# Fitting a minibinder to the surface of CbiX

The binder covers a patch of helices and loops on CbiX, a cobalamin biosynthesis protein from Clostridiaceae. The surface mixes acidic, basic and hydrophobic side chains, and a 68-residue helical minibinder lies across it.

Target sequence: MKKGLLIIGHGSRSNEAKKGFSDMIDIVKEKTDKYIIKGAYMEISRPFIPEVVEEMVNEDIKDITVVPYFLYEGIHIKEDIPHIIKELDNKYEEVNFKISKPLGVEPVLGDILLERAESVN

Starting binder: MEELYKALKENKEILAELEAMMEEVWEAMQTDPENEDELRKLYRRLIMTYGDVHAAKVKVERAIAANQ

Backbone model:
Amino acid sequence: MKKGLLIIGHGSRSNEAKKGFSDMIDIVKEKTDKYIIKGAYMEISRPFIPEVVEEMVNEDIKDITVVPYFLYEGIHIKEDIPHIIKELDNKYEEVNFKISKPLGVEPVLGDILLERAESVN
Amino acid sequence: MEELYKALKENKEILAELEAMMEEVWEAMQTDPENEDELRKLYRRLIMTYGDVHAAKVKVERAIAANQ
């Protein structure tokens, strides 16, 4: 059975930011074969969450894990993703959705910050 | 077949209109904090509507491909 991993970005008009998100998706794809992995944006730029979920459903994916790629989130963003996923769960009754905690605060990010600080010395 | 190409064109036009509306609503959210909550709800509805129309477009595209 195919498993889907849907990574959610904020969205941006910046081509550099969009490339950064796309590159991050590619990195995750290189680390595992367990999932069919796709990225979507919550707002501003395409592809939006419903587009990508529909694509996954058309690829016969019935188990989708949703991971928000946010370091910071406003109260509306925290509510919007669950609301959108609930609507999609109602639309695609055969699909099982799970939503993880966002990326948030992780010890490895602290290591990366120190590495960046040292790189300018 | 002509009906499929007409439907595809109509779906593309609707998607473009929804993108323009979403852009306008997003810009309004940045400049009207008094109405931000209502504008964000509207934006979310537009996102879901965009998804529905996009799904319809994909079905038409698949039907066209199956008849080639």

All structures and binding outcomes here come from computation, and none has been measured. Each step is compared with the working design, the best so far. Mutations are always in the binder.

## Step 1: R40H

Problem: Does R40H weaken predicted binding?

Solution: No, it is about equally effective, and R40 stays. On binder helix 2, R40 forms salt bridges with target E43 and D80 and rests against H76. Histidine keeps the H76 packing and hydrogen-bonds to H76 and D80, which may offset the lost bridges.

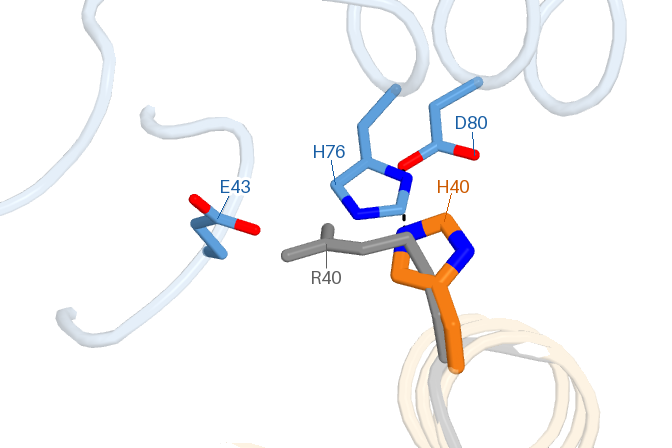
R40H beside target E43, H76 and D80, with the old side chain gray, the new one orange and target residues blue. Only one of the repeated predictions is pictured each time, with dashes for its possible hydrogen bonds; the description keeps to bonds found in a majority of the models.

## Step 2: H54R

Problem: What happens to predicted binding with H54R?

Solution: It decreases, so H54 stays. This helix 2 histidine packs against target E51. With arginine, the complex cannot be modelled reliably. Nearby acids might seem inviting, but a flat ring may suit the site better.

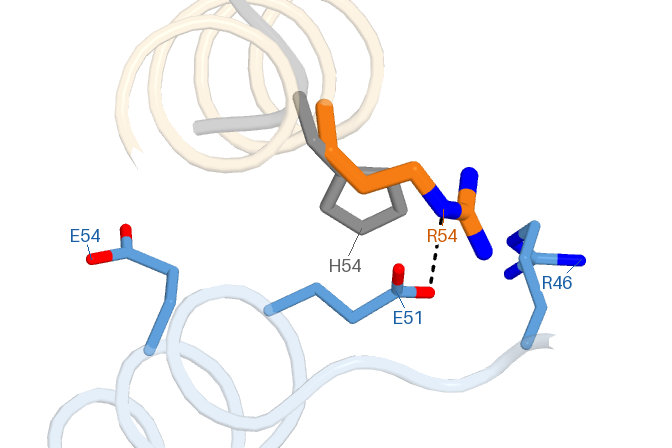
H54R with target R46, E51 and E54.

## Step 3: R44H

Problem: Does R44H cost any predicted binding?

Solution: No, binding holds, though the mutation is not adopted. R44, on helix 2, lies against target H83 and D80 and forms a salt bridge with the latter. Histidine retains only the D80 packing, suggesting that this bridge is dispensable.

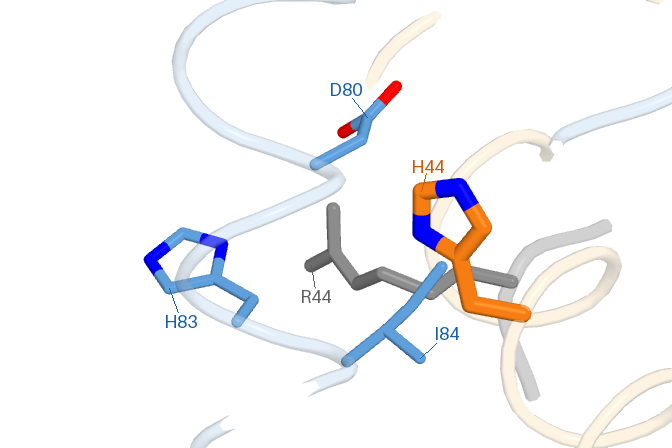
R44H with target D80, H83 and I84.

## Step 4: R40K

Problem: Does R40K at least match the working design in the model?

Solution: No, it falls short and is dropped. Arginine's links to target E43, H76 and D80 give way to an uncertain binding arrangement. Lysine preserves the charge, so the flat, hydrogen-bonding tip of arginine probably matters.

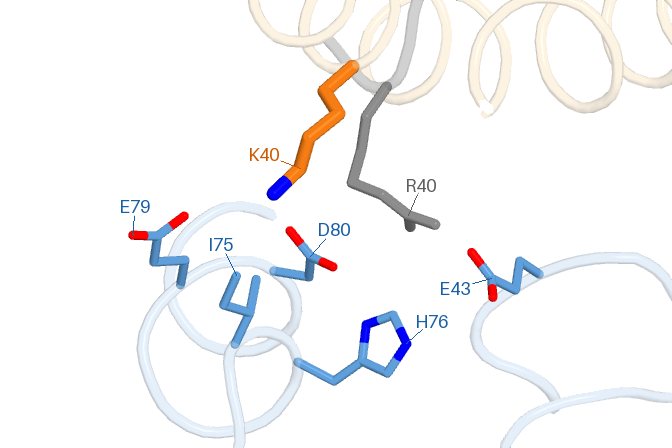
R40K with target E43, H76 and D80 among its neighbours.

## Step 5: R40E

Problem: Does R40E raise predicted binding?

Solution: It doesn't; it lowers it, and R40 remains. No dependable placement emerges for the binder. Glutamate puts a negative charge where arginine pairs with target E43 and D80, so repulsion is plausible.

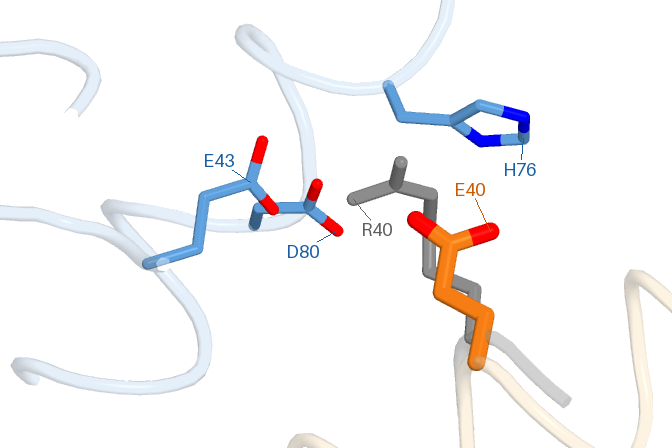
R40E with target E43, H76 and D80.

## Step 6: R62Q

Problem: Does R62Q make the modelled binder less effective?

Solution: No, it performs about equally, and R62 stays. Late in helix 2, R62 hydrogen-bonds to target N58, while glutamine finds no lasting partner. That bond appears to contribute little.

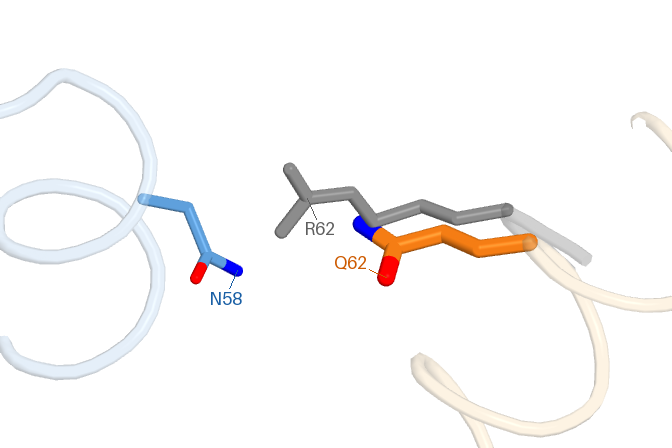
R62Q with target N58.

## Step 7: M22L

Problem: How does predicted binding respond to M22L?

Solution: It increases, and L22 joins the working design. Both side chains pack from helix 1 onto target F48, so the contacts alone don't explain the gain. The less flexible leucine may fit the ring more snugly.

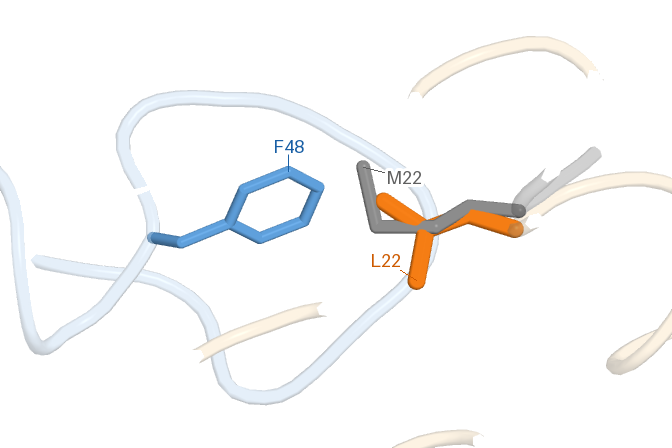
M22L with target F48.

## Step 8: R40K

Problem: With L22 in place, does R40K cost predicted binding?

Solution: Yes, binding is lost, and arginine is retained. Here R40 packs on target H76 and pairs with D80, whereas lysine only grazes I75 and D80. Again, charge alone seems insufficient.

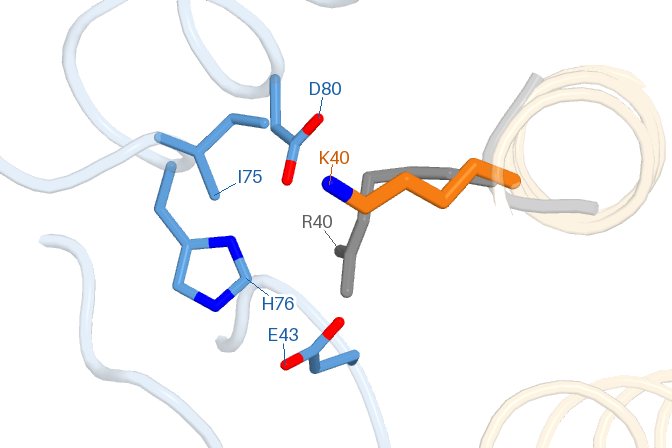
R40K with target E43, I75, H76 and D80.

## Step 9: D37Y+H54Y

Problem: Does D37Y+H54Y clear the bar set by the working design?

Solution: Yes, it is predicted to surpass it, and both mutations carry forward. Position 37, on helix 2, has no steady contact before or after. H54 packs on target E51 and hydrogen-bonds to R46 and E51. Tyrosine gives up those bonds but spreads across E51 and E54 and hydrogen-bonds to E55. Its longer reach is a plausible benefit, although this step cannot separate the mutations.

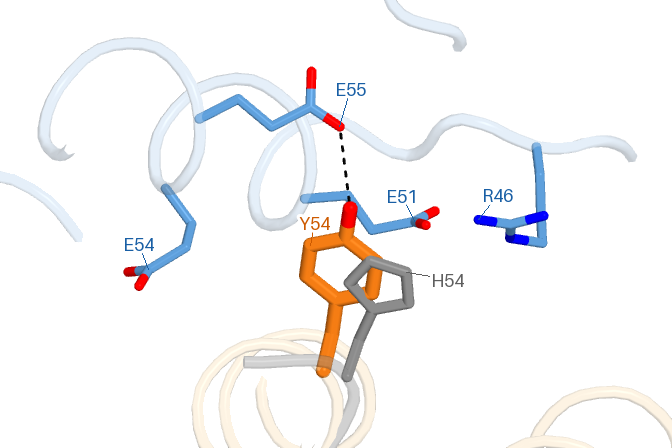
H54Y with target R46, E51, E54 and E55.

## Step 10: L22T+R62L

Problem: Does L22T+R62L raise predicted binding?

Solution: It doesn't; it lowers it, and both are discarded. The smaller, polar threonine scarcely reaches target F48, where leucine packs, and L62 loses arginine's contact with N58. Since R62Q is tolerated, position 22 is the likelier cause, though it is not isolated.

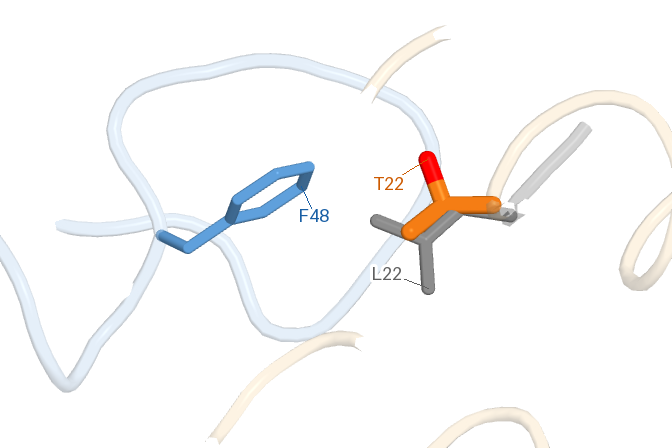
L22T with target F48.

## Step 11: E19K+R62H

Problem: Does E19K+R62H weaken predicted binding?

Solution: Yes, greatly, and neither is kept. On helix 1, E19 brushes target R46, and lysine brushes I44 and R46. H62 reduces the N58 packing to a light touch. A positive charge beside target R46 may be unfavorable, but either mutation could contribute.

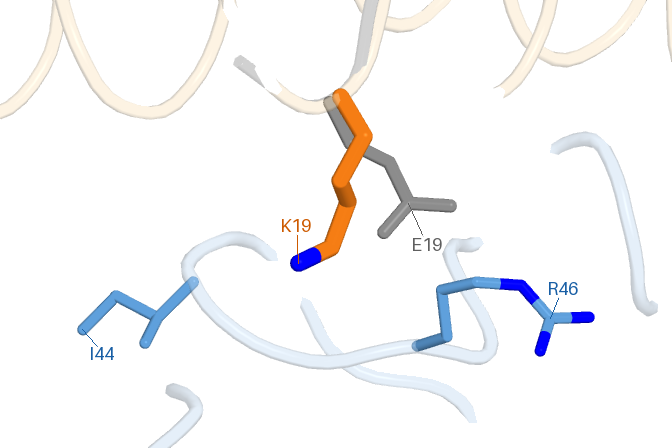
E19K with target I44 and R46.

## Step 12: M48L

Problem: What happens to predicted binding with M48L?

Solution: It increases, and L48 is adopted. From helix 2, methionine packs against target E87 and L88, while leucine keeps E87. The contacts offer no clear explanation, though a more compact side chain may settle better against this target helix.

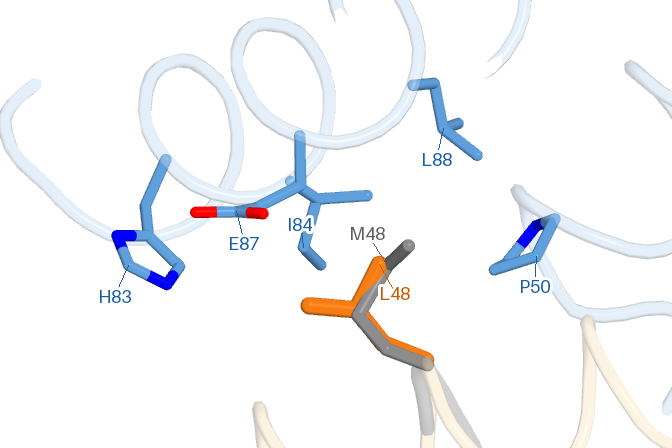
M48L with target I84, E87 and L88 among its neighbours.

## Step 13: E36Y

Problem: Does E36Y cost any predicted binding?

Solution: No, binding holds, and E36 stays. This helix 2 glutamate has no stable target contact, and tyrosine merely skims target I75. The position seems too peripheral for a ring to help.

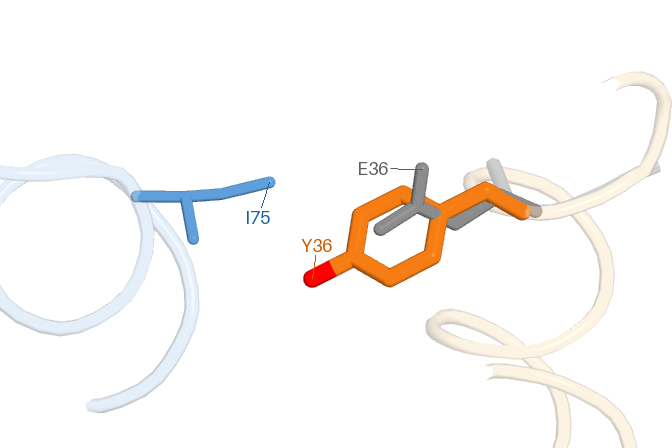
E36Y with target I75.

## Step 14: E19F

Problem: Does E19F at least match the working design in the model?

Solution: Yes, it surpasses it, and F19 is carried forward. Glutamate now packs against target R46. Phenylalanine keeps that contact and adds F48. An aromatic ring can lie against both arginine and another ring, which probably extends the packing beside binder L22.

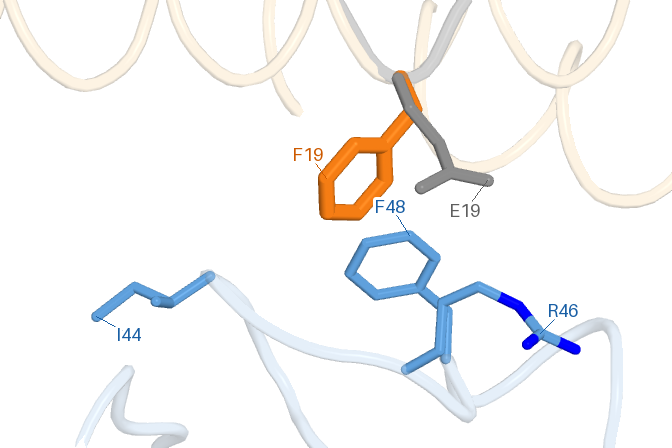
E19F with target I44, R46 and F48.

## Step 15: R40N

Problem: Does R40N raise predicted binding?

Solution: It doesn't; it lowers it sharply, and R40 stays. Short, neutral asparagine barely reaches target D80, losing the H76 packing and the bridges to E43 and D80. Binder R44 shifts from target H83 toward M42 and E43, apparently without making up the loss.

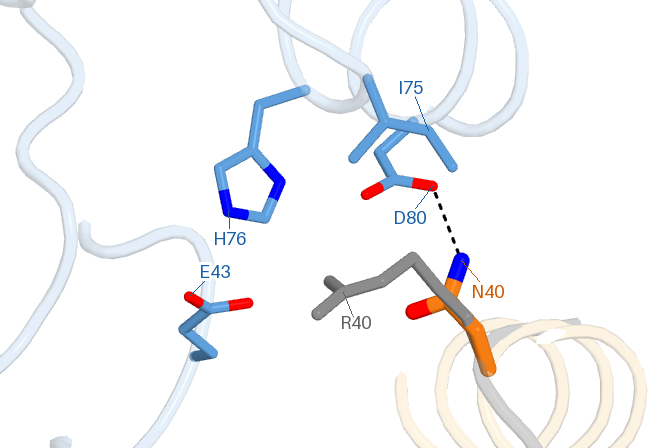
R40N with target E43, I75, H76 and D80.

## Step 16: Y43S

Problem: Does Y43S make the modelled binder less effective?

Solution: Yes, far less, so Y43 remains. This helix 2 tyrosine packs on target E43 and hydrogen-bonds to the backbone of I44. With serine, the model cannot settle on a complex. Serine has a hydroxyl but presumably needs the ring's reach and bulk.

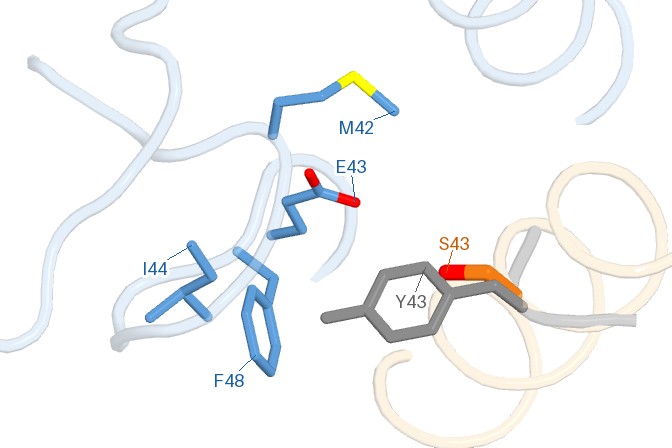
Y43S with target M42, E43, I44 and F48.

## Step 17: V58A

Problem: How does predicted binding respond to V58A?

Solution: It stays put, and V58 is retained. From helix 2, valine lightly touches target E54 and N58, and alanine only E54. There seems to be little packing to lose.

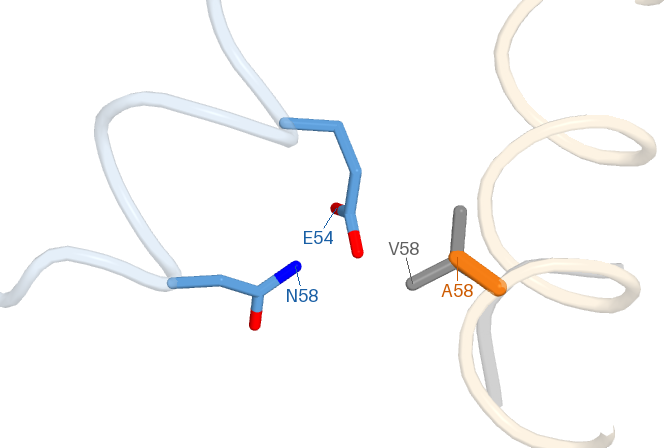
V58A with target E54 and N58.

## Step 18: Y37D

Problem: Does Y37D cost any predicted binding?

Solution: No, binding holds, and the working design keeps Y37. Tyrosine just grazes target E79, while aspartate has no persistent contact. This reversal suggests that H54Y supplies the gain in step 9.

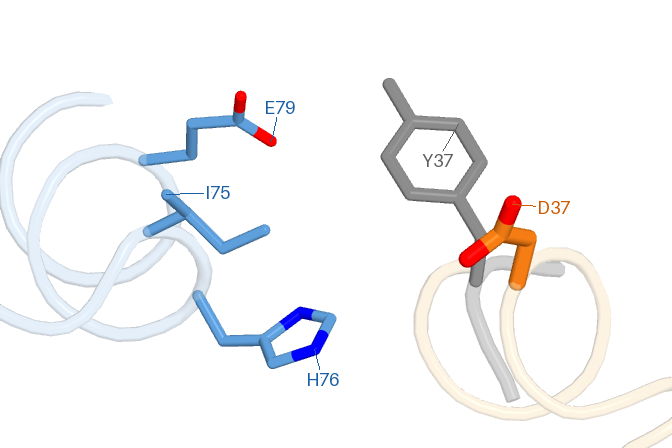
Y37D with target I75, H76 and E79.

## The final design

The best design carries E19F+M22L+D37Y+M48L+H54Y. It is predicted to bind far better than the starting binder, with a confidently modelled interface.

Final binder: MEELYKALKENKEILAELFAMLEEVWEAMQTDPENEYELRKLYRRLILTYGDVYAAKVKVERAIAANQ

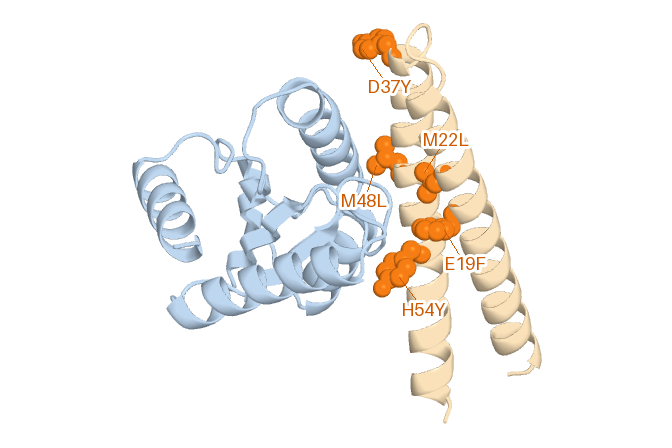
The final complex, with the target pale blue, the binder pale orange and the side chains that differ from the start as orange spheres.

## What the target wants

The predictions favor hydrophobic packing around target F48, supplied by binder F19, L22, I47 and Y50. They also favor leucine at 48, against target I84 and E87, and tyrosine at 54, across target E51, E54 and E55.

Binder R40 and Y43 appear to anchor the interface. Position 40 needs a side chain that engages both target H76 and D80, as arginine and histidine do. Position 43 favors a tyrosine reaching the target backbone at I44. Binder W26 on target I44 and the salt bridges from binder E27 to target R13 and binder D52 to target K91 persist, but are untested. Binder positions 36, 37, 44, 58 and 62 tolerate the single mutations tried.

The predictions argue against lysine, glutamate or asparagine at 40, serine at 43 and arginine at 54. Threonine at 22 and lysine at 19 are also suspect, although each appears only alongside another mutation.